A helical surface that mixes hydrophobic side chains with acidic ones poses a chemical problem: how can a binder cover the nonpolar parts without burying a charge that has no partner? Here the surface belongs to an HPt domain-containing protein, possibly just one domain of it, and the binder is a nanobody (VHH). All structures and binding outcomes below come from computation, not from experiment.

Target sequence: MIYNLDKINEMAEGDMDFINSVISVFLDEVPQDLEGLEAALGQQNYEQVYQLAHKIKPNVDLLGMEQTRAVALQIETLGKNEANMNEIQAVFPVLKKDIHQVVSELKKDFNL

Starting nanobody: EVQLVESGGGLVQAGGSLRLSCVASGITISDDFMAWYRQPPGNERDWVATIYYEIKFYADSVKGRFTVSRDNAKNTLYLQMNSLEPEDTATYYCWDRDNRIWGQGTLVTVSS

Modelled complex:
Amino acid sequence: MIYNLDKINEMAEGDMDFINSVISVFLDEVPQDLEGLEAALGQQNYEQVYQLAHKIKPNVDLLGMEQTRAVALQIETLGKNEANMNEIQAVFPVLKKDIHQVVSELKKDFNL
Amino acid sequence: EVQLVESGGGLVQAGGSLRLSCVASGITISDDFMAWYRQPPGNERDWVATIYYEIKFYADSVKGRFTVSRDNAKNTLYLQMNSLEPEDTATYYCWDRDNRIWGQGTLVTVSS
Repeated sequence: MIYNLDKINEMAEGDMDFINSVISVFLDEVPQDLEGLEAALGQQNYEQVYQLAHKIKPNVDLLGMEQTRAVALQIETLGKNEANMNEIQAVFPVLKKDIHQVVSELKKDFNL
Repeated sequence: EVQLVESGGGLVQAGGSLRLSCVASGITISDDFMAWYRQPPGNERDWVATIYYEIKFYADSVKGRFTVSRDNAKNTLYLQMNSLEPEDTATYYCWDRDNRIWGQGTLVTVSS
């Protein structure tokens, strides 16, 4: 399991409505943001790379995905600096793999 | 001194609108995990909405009617409440998780 709920359980104080909202927002938005980020890489659009990595980062953070958060931060920083599209493209597959894995796990674990 | 001060509560008719404000002093709330909670009379405190970075989460009971937002320049968190119902009657509290501080609350009463 690539994710854990420890952080959002602490935040929720046992409120499942909040936890379910976090899962729902992730599944509704992050796959689309990932596809947009991939398209921005193909277009060498640094601004969109920055904006989409910035948006993805807090979502994976809430699910306790610390290494995935670090990769998102790296992509965000490189996009903001408008440098080294090749370096972004080299690390992007790690982000894509982790997000695809967590989407699969969340759907399984929450019967979606 | 670090504090959160809610305002904007009051008596409103069903179907009406209110905007709550939560002004922070002694801290900067940009990017903080912040939330609105409410405590109906004689009941437990319920989660209402959360903002983290630009990501927003809502309880099912308020989704589509309430909007959380943050104005970094004014160091203020807002809750726009539309289409109010008598069940929305509660004391509303602002919470900043990063600084572990609660506001004192503002009372909202929705009459039929």

Residues are numbered sequentially along each chain, not by an antibody scheme. Each variant is compared with the parent sequence, the best design up to that point.

## Variant 1: position 57

Q: The binder's Phe57, in CDR2, rests against target Phe18, Ser21, Val22, Val25 and Leu62. What does p.Phe57Trp do?

A: Predicted binding is weaker. Tryptophan touches the same residues, so the contacts alone do not explain the loss. Its larger ring may fit this mostly hydrophobic patch less well.

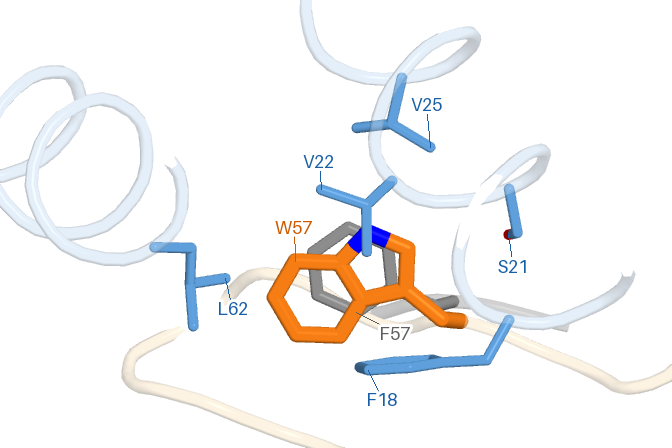
p.Phe57Trp beside target Phe18, Ser21, Val22, Val25 and Leu62, with the old side chain gray, the new one orange and target residues blue. Dashes in these pictures mark polar contacts in a single prediction; the text follows the consensus of the predictions, so the two can differ.

## Variant 2: position 53

Q: Tyr53, also in CDR2, lies against target His54 and Pro58. How does p.Tyr53Trp fare?

A: The result is a predicted loss. Trp53 keeps His54 but leaves Pro58, suggesting that the bulkier ring cannot settle on the proline as tyrosine does.

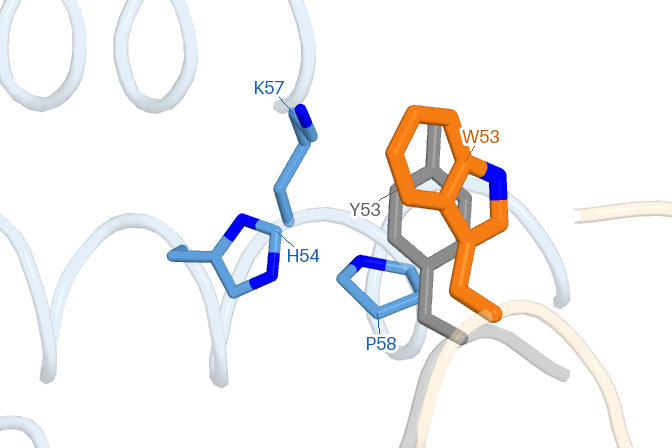
p.Tyr53Trp with target His54, Lys57 and Pro58.

## Variant 3: position 57

Q: What happens when p.Phe57Pro replaces the ring covering the target patch around Phe18 and Val22?

A: Predicted binding is much weaker, and the binder can no longer be placed with confidence. Proline probably removes needed hydrophobic surface, and it may also distort the backbone.

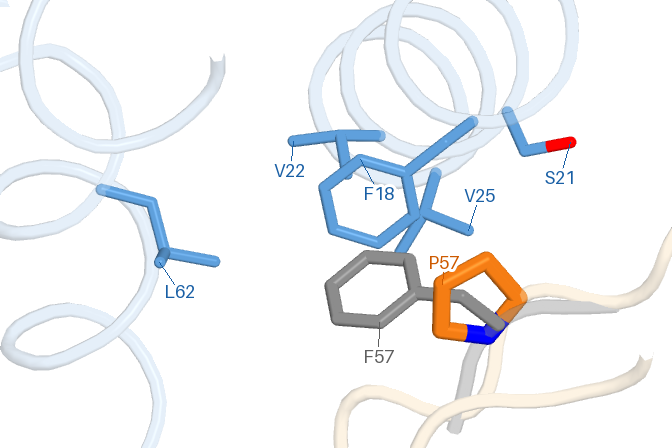
p.Phe57Pro with target Phe18, Ser21, Val22, Val25 and Leu62.

## Variant 4: position 52

Q: Tyr52 in CDR2 contacts target Pro58 and Leu62 and hydrogen-bonds to Asp61. What follows from p.Tyr52Glu?

A: A large predicted loss follows, with no reliable model of the complex. Glutamate gives up the ring and would bring a negative charge near Asp61, both plausible penalties.

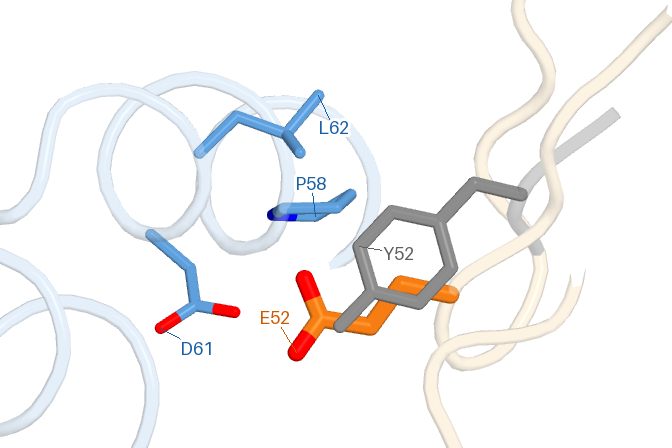
p.Tyr52Glu with target Pro58, Asp61 and Leu62.

## Variant 5: positions 52 and 57

Q: Tyr52 meets target Pro58, Asp61 and Leu62, while Phe57 covers the patch around Phe18. What is the effect of p.Tyr52Trp/p.Phe57Tyr?

A: Predicted binding weakens. Trp52 touches the same residues but lacks the hydrogen bond to Asp61. Tyr57 keeps the contacts of phenylalanine while bringing a hydroxyl into largely nonpolar surroundings. Either mutation could be responsible.

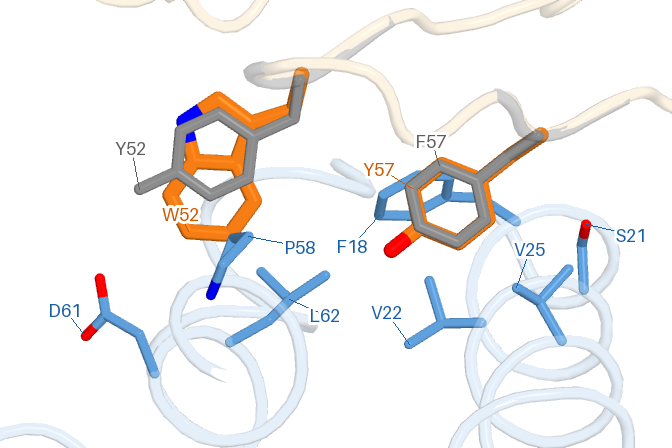
p.Tyr52Trp/p.Phe57Tyr with target Phe18, Ser21, Val22, Val25, Pro58, Asp61 and Leu62.

## Variant 6: position 55

Q: Ile55 in CDR2 sits against target Pro58 and Asn59. What does p.Ile55Leu change?

A: Predicted binding is stronger, and this variant becomes the parent sequence. Leucine has the same partners and the same size as isoleucine. Its branch lies one carbon farther from the backbone, which may allow a better fit.

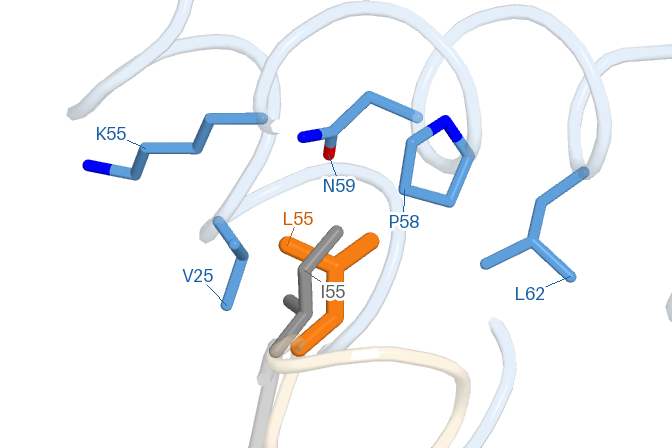
p.Ile55Leu with target Val25, Lys55, Pro58, Asn59 and Leu62.

## Variant 7: position 55

Q: Leu55 now covers target Pro58 and Asn59. How does p.Leu55Asn compare?

A: It gives a predicted loss. Asn55 hydrogen-bonds to Asn59 but no longer lies against Pro58, while the binder's Trp47 picks up contact with target Ser21. An amide that could equally bond with water probably does not repay the lost nonpolar packing.

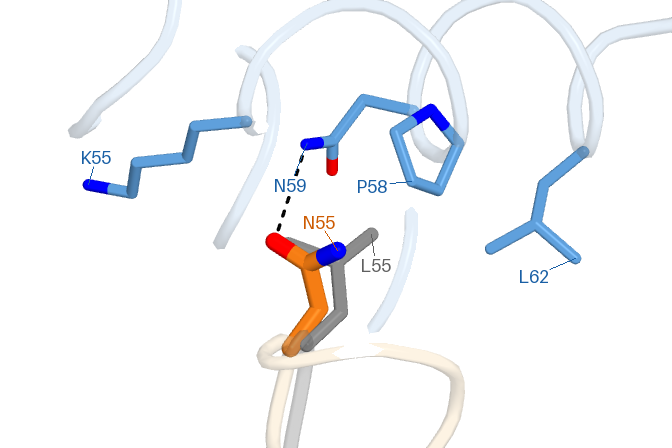
p.Leu55Asn with target Lys55, Pro58, Asn59 and Leu62.

## Variant 8: position 52

Q: What comes of p.Tyr52Leu, at the tyrosine that touches target Pro58 and Leu62 and bonds to Asp61?

A: Predicted binding is far weaker. Leu52 reaches only Leu62, and the neighbouring Tyr53 loses target His54. Added contact between the binder's Arg97 and target Glu10 does not compensate. Leucine seems to lack the reach and flat face needed to span this site.

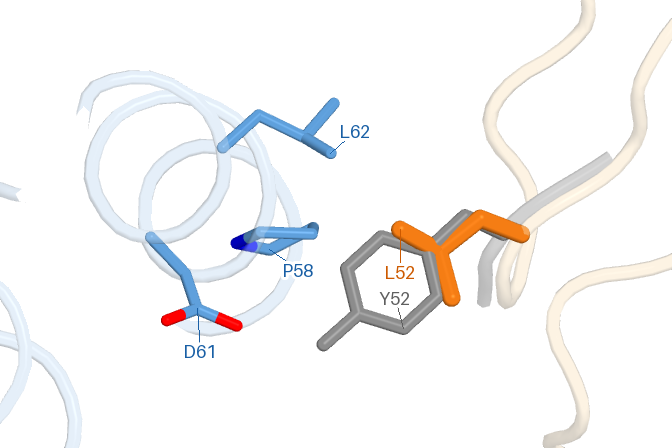
p.Tyr52Leu with target Pro58, Asp61 and Leu62.

## Variant 9: positions 52 and 97

Q: Tyr52 bonds to target Asp61 beside Pro58 and Leu62. Arg97, in CDR3, forms a salt bridge with target Glu10 and touches Met11. What does p.Tyr52Phe/p.Arg97Leu do?

A: The pair brings a large predicted loss. Phe52 touches Pro58, Asp61 and Leu62 without the hydrogen bond, and Leu97 lies against Glu10 and Met11. Elsewhere on the binder, Arg100 takes over the salt bridge, Trp95 meets Met11 and Tyr37 bonds to the Met11 backbone. Placing nonpolar groups against two carboxylates may be costly, but the mutations' effects cannot be separated.

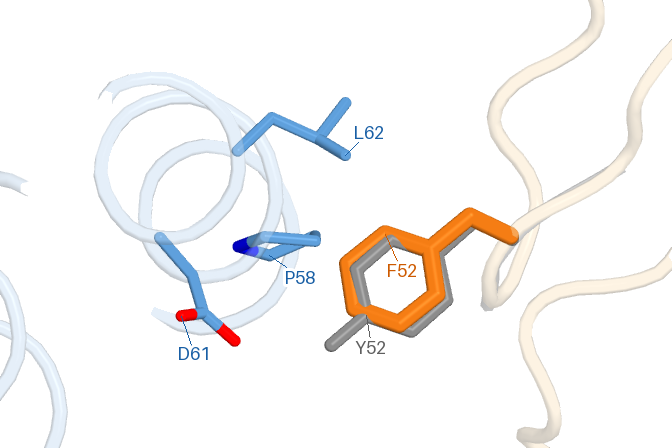
The p.Tyr52Phe mutation of this pair, with target Pro58, Asp61 and Leu62.

## Variant 10: position 59

Q: Ala59, at the end of CDR2, only grazes target Asp17. What is the result of p.Ala59Val?

A: Predicted binding is essentially unchanged, so the parent sequence stays. Valine makes fuller contact with Asp17, and the binder's Asp60 no longer sits close to that like charge. Neither shift yields a clear benefit.

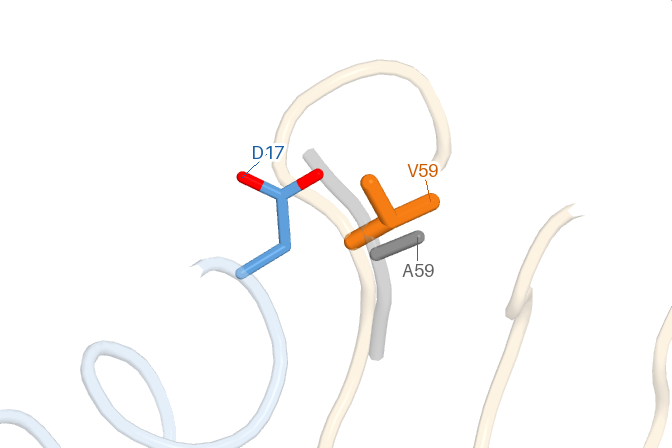
p.Ala59Val with target Asp17.

## Variant 11: position 55

Q: How does p.Leu55Met affect the position that rests on target Pro58 and Asn59?

A: Predicted binding is much weaker, and the binder's placement becomes uncertain, leaving no dependable contacts to explain why. Methionine is hydrophobic too, so its longer, more flexible shape is a possible cause.

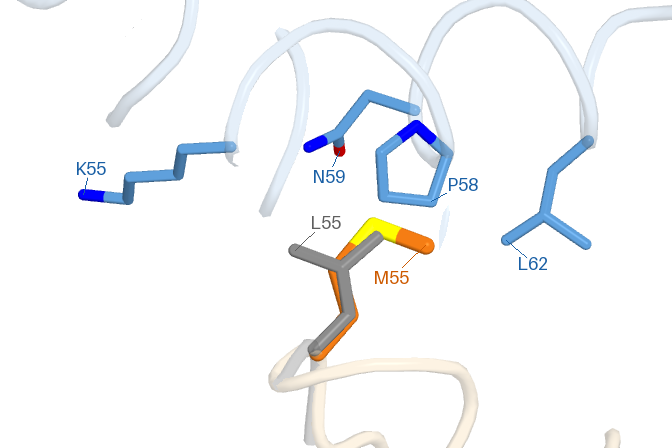
p.Leu55Met with target Lys55, Pro58, Asn59 and Leu62.

## Variant 12: position 52

Q: Tyr52 spans target Pro58, Asp61 and Leu62. What happens with p.Tyr52Ile?

A: The predicted loss is large, and no trustworthy binding arrangement emerges. Like leucine, isoleucine offers neither a broad ring nor a hydrogen-bond donor, which may account for the result.

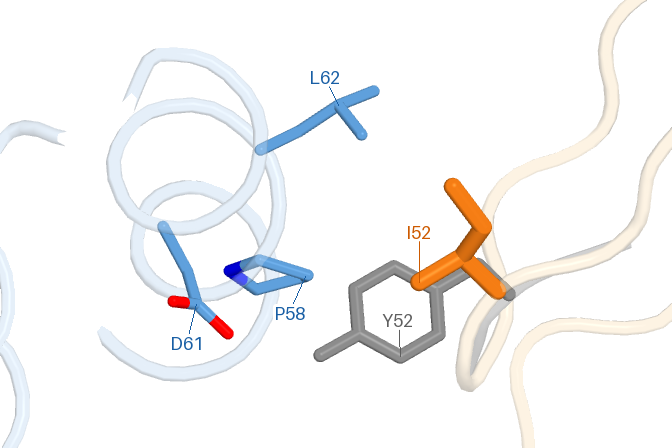
p.Tyr52Ile with target Pro58, Asp61 and Leu62.

## Variant 13: position 52

Q: And how does p.Tyr52Val fare at this same contact with target Pro58, Asp61 and Leu62?

A: Predicted binding falls sharply. Val52 retains only Leu62. The binder's Phe33 trades target Phe18 for Asp61, Tyr53 loses His54, and Tyr37 bonds to the backbone of Met11 and Ala12. These scattered changes suggest that the binder shifts when the large ring is removed.

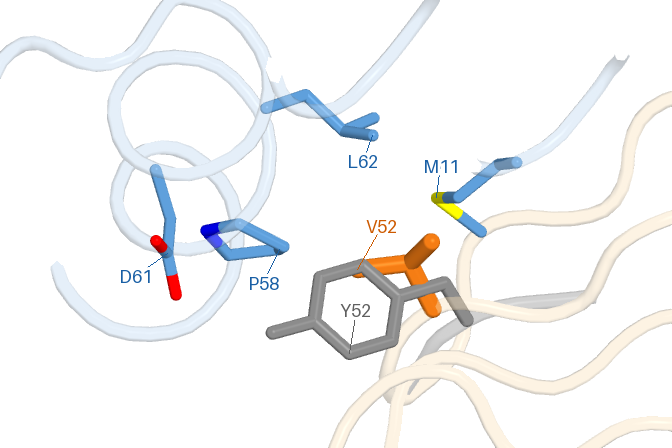
p.Tyr52Val with target Met11, Pro58, Asp61 and Leu62.

## Variant 14: position 59

Q: Ala59 makes only glancing contact with target Asp17. What does the much bulkier p.Ala59Trp do?

A: Predicted binding stays about level, and the parent sequence is kept. Tryptophan lies against Asp17 and finds no other partner. As with valine, extra nonpolar surface seems to earn little beside this acidic, probably exposed residue.

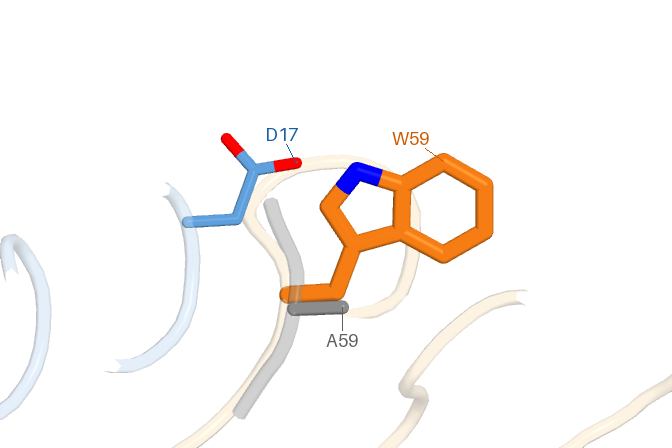
p.Ala59Trp with target Asp17.

## Variant 15: position 97

Q: Arg97 pairs its charge with target Glu10 and leans on Met11. What is the effect of p.Arg97Gly?

A: This is a predicted gain, and Gly97 joins Leu55 in the parent sequence. Glycine hardly touches Met11 and forms no salt bridge. However, the binder's Trp95 now hydrogen-bonds to the Met11 backbone, Phe33 reaches Ala12 and Trp47 gains Ser21. Tyr53 loses His54, and Asp60 is no longer close to target Asp17. Removing the long side chain may let the binder settle more favorably, outweighing an exposed ion pair.

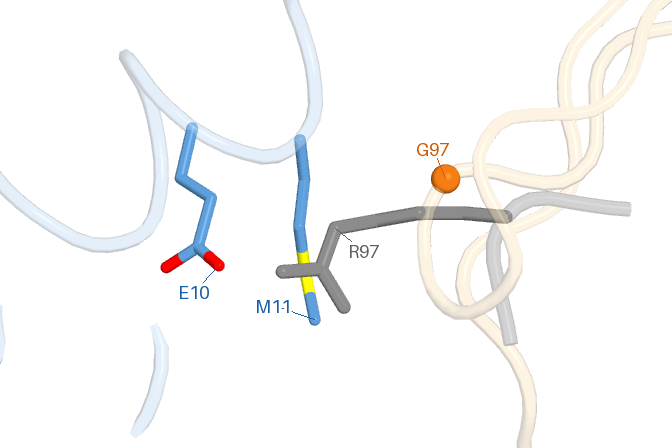
p.Arg97Gly with target Glu10 and Met11.

## Variant 16: positions 52 and 98

Q: Tyr52 contacts target Pro58 and Leu62 and bonds to Asp61, while Asp98 in CDR3 lies against target Met11. What does p.Tyr52Trp/p.Asp98Ile do?

A: Predicted binding is stronger, and both mutations enter the parent sequence. Trp52 keeps Pro58 and Leu62, extends to Met11, and hydrogen-bonds to the Pro58 backbone instead of Asp61. Ile98 only brushes Met11. The wider ring may help, as may removing an acid from beside methionine, but neither is tested alone. Trp52 also appeared in the predicted loss of variant 5, so its value may depend on the surrounding sequence.

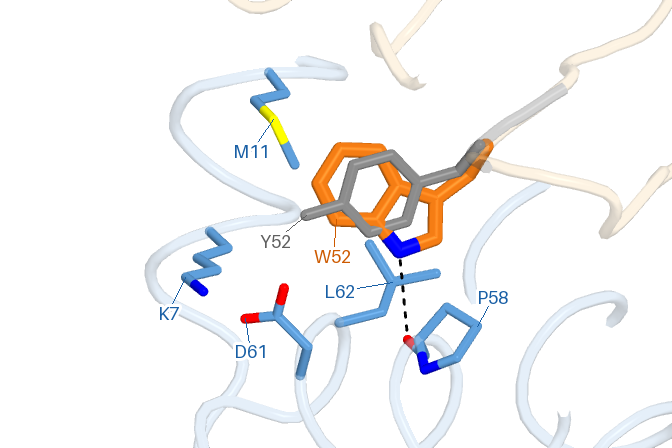
The p.Tyr52Trp mutation of this pair, with target Lys7, Met11, Pro58, Asp61 and Leu62.

## Variant 17: position 50

Q: Thr50, at the start of CDR2, touches target Phe18. How does p.Thr50Leu compare?

A: A large predicted loss results, and threonine stays. Leucine still touches Phe18, so the contacts give no clear explanation. It may crowd a space shared with the binder's Phe33, Trp47 and Phe57, which all meet the same ring.

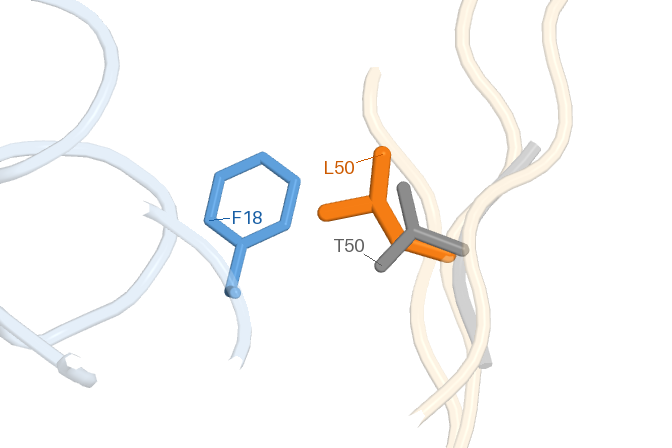
p.Thr50Leu with target Phe18.

## The resulting design

The best design carries p.Tyr52Trp/p.Ile55Leu/p.Arg97Gly/p.Asp98Ile. Its predicted binding is far stronger than that of the starting nanobody, and its interface is modelled with confidence.

Final sequence: EVQLVESGGGLVQAGGSLRLSCVASGITISDDFMAWYRQPPGNERDWVATIWYELKFYADSVKGRFTVSRDNAKNTLYLQMNSLEPEDTATYYCWDGINRIWGQGTLVTVSS

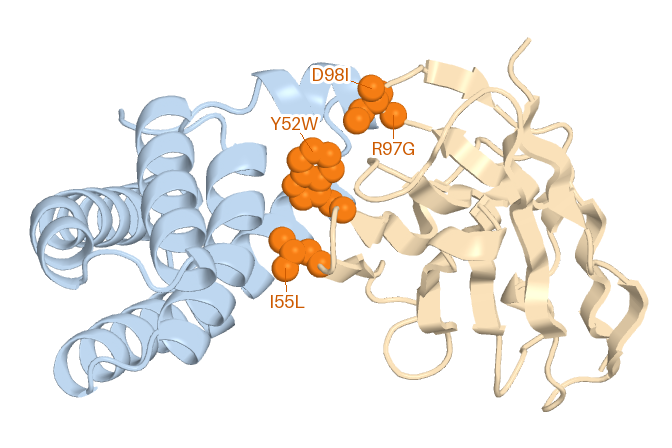
The final complex, with the target pale blue, the binder pale orange and side chains that differ from the start as orange spheres.

## What this target wants

The predictions favor aromatic coverage of target Met11, Phe18, Pro58 and Leu62, supplied mostly by CDR2. Binder Phe57 covers the patch from Phe18 to Val25 and does better than tryptophan or proline. Phe33 in CDR1 and framework Trp47 complete the packing around Phe18, although neither was varied. Next to them, position 50 favors the small threonine over leucine.

Position 52 appears to need a large ring with a hydrogen-bond donor: tyrosine, or tryptophan in the final context. Glutamate and branched aliphatic residues there bring large predicted losses. Against target Pro58, tyrosine is preferred to tryptophan at 53, and leucine to isoleucine, asparagine or methionine at 55.

In CDR3, the predictions favor glycine over arginine at 97, with Ile98 carried alongside Trp52. In the final model, binder Trp95 and Arg100 hydrogen-bond to the backbone of target Met11 and Glu10, and binder Glu54 bonds to target His54. Position 59 accepts added bulk without a predicted benefit. Avoid enlarging the side chains at 50, 53 and 57, and avoid trading nonpolar packing on Pro58 for a polar contact.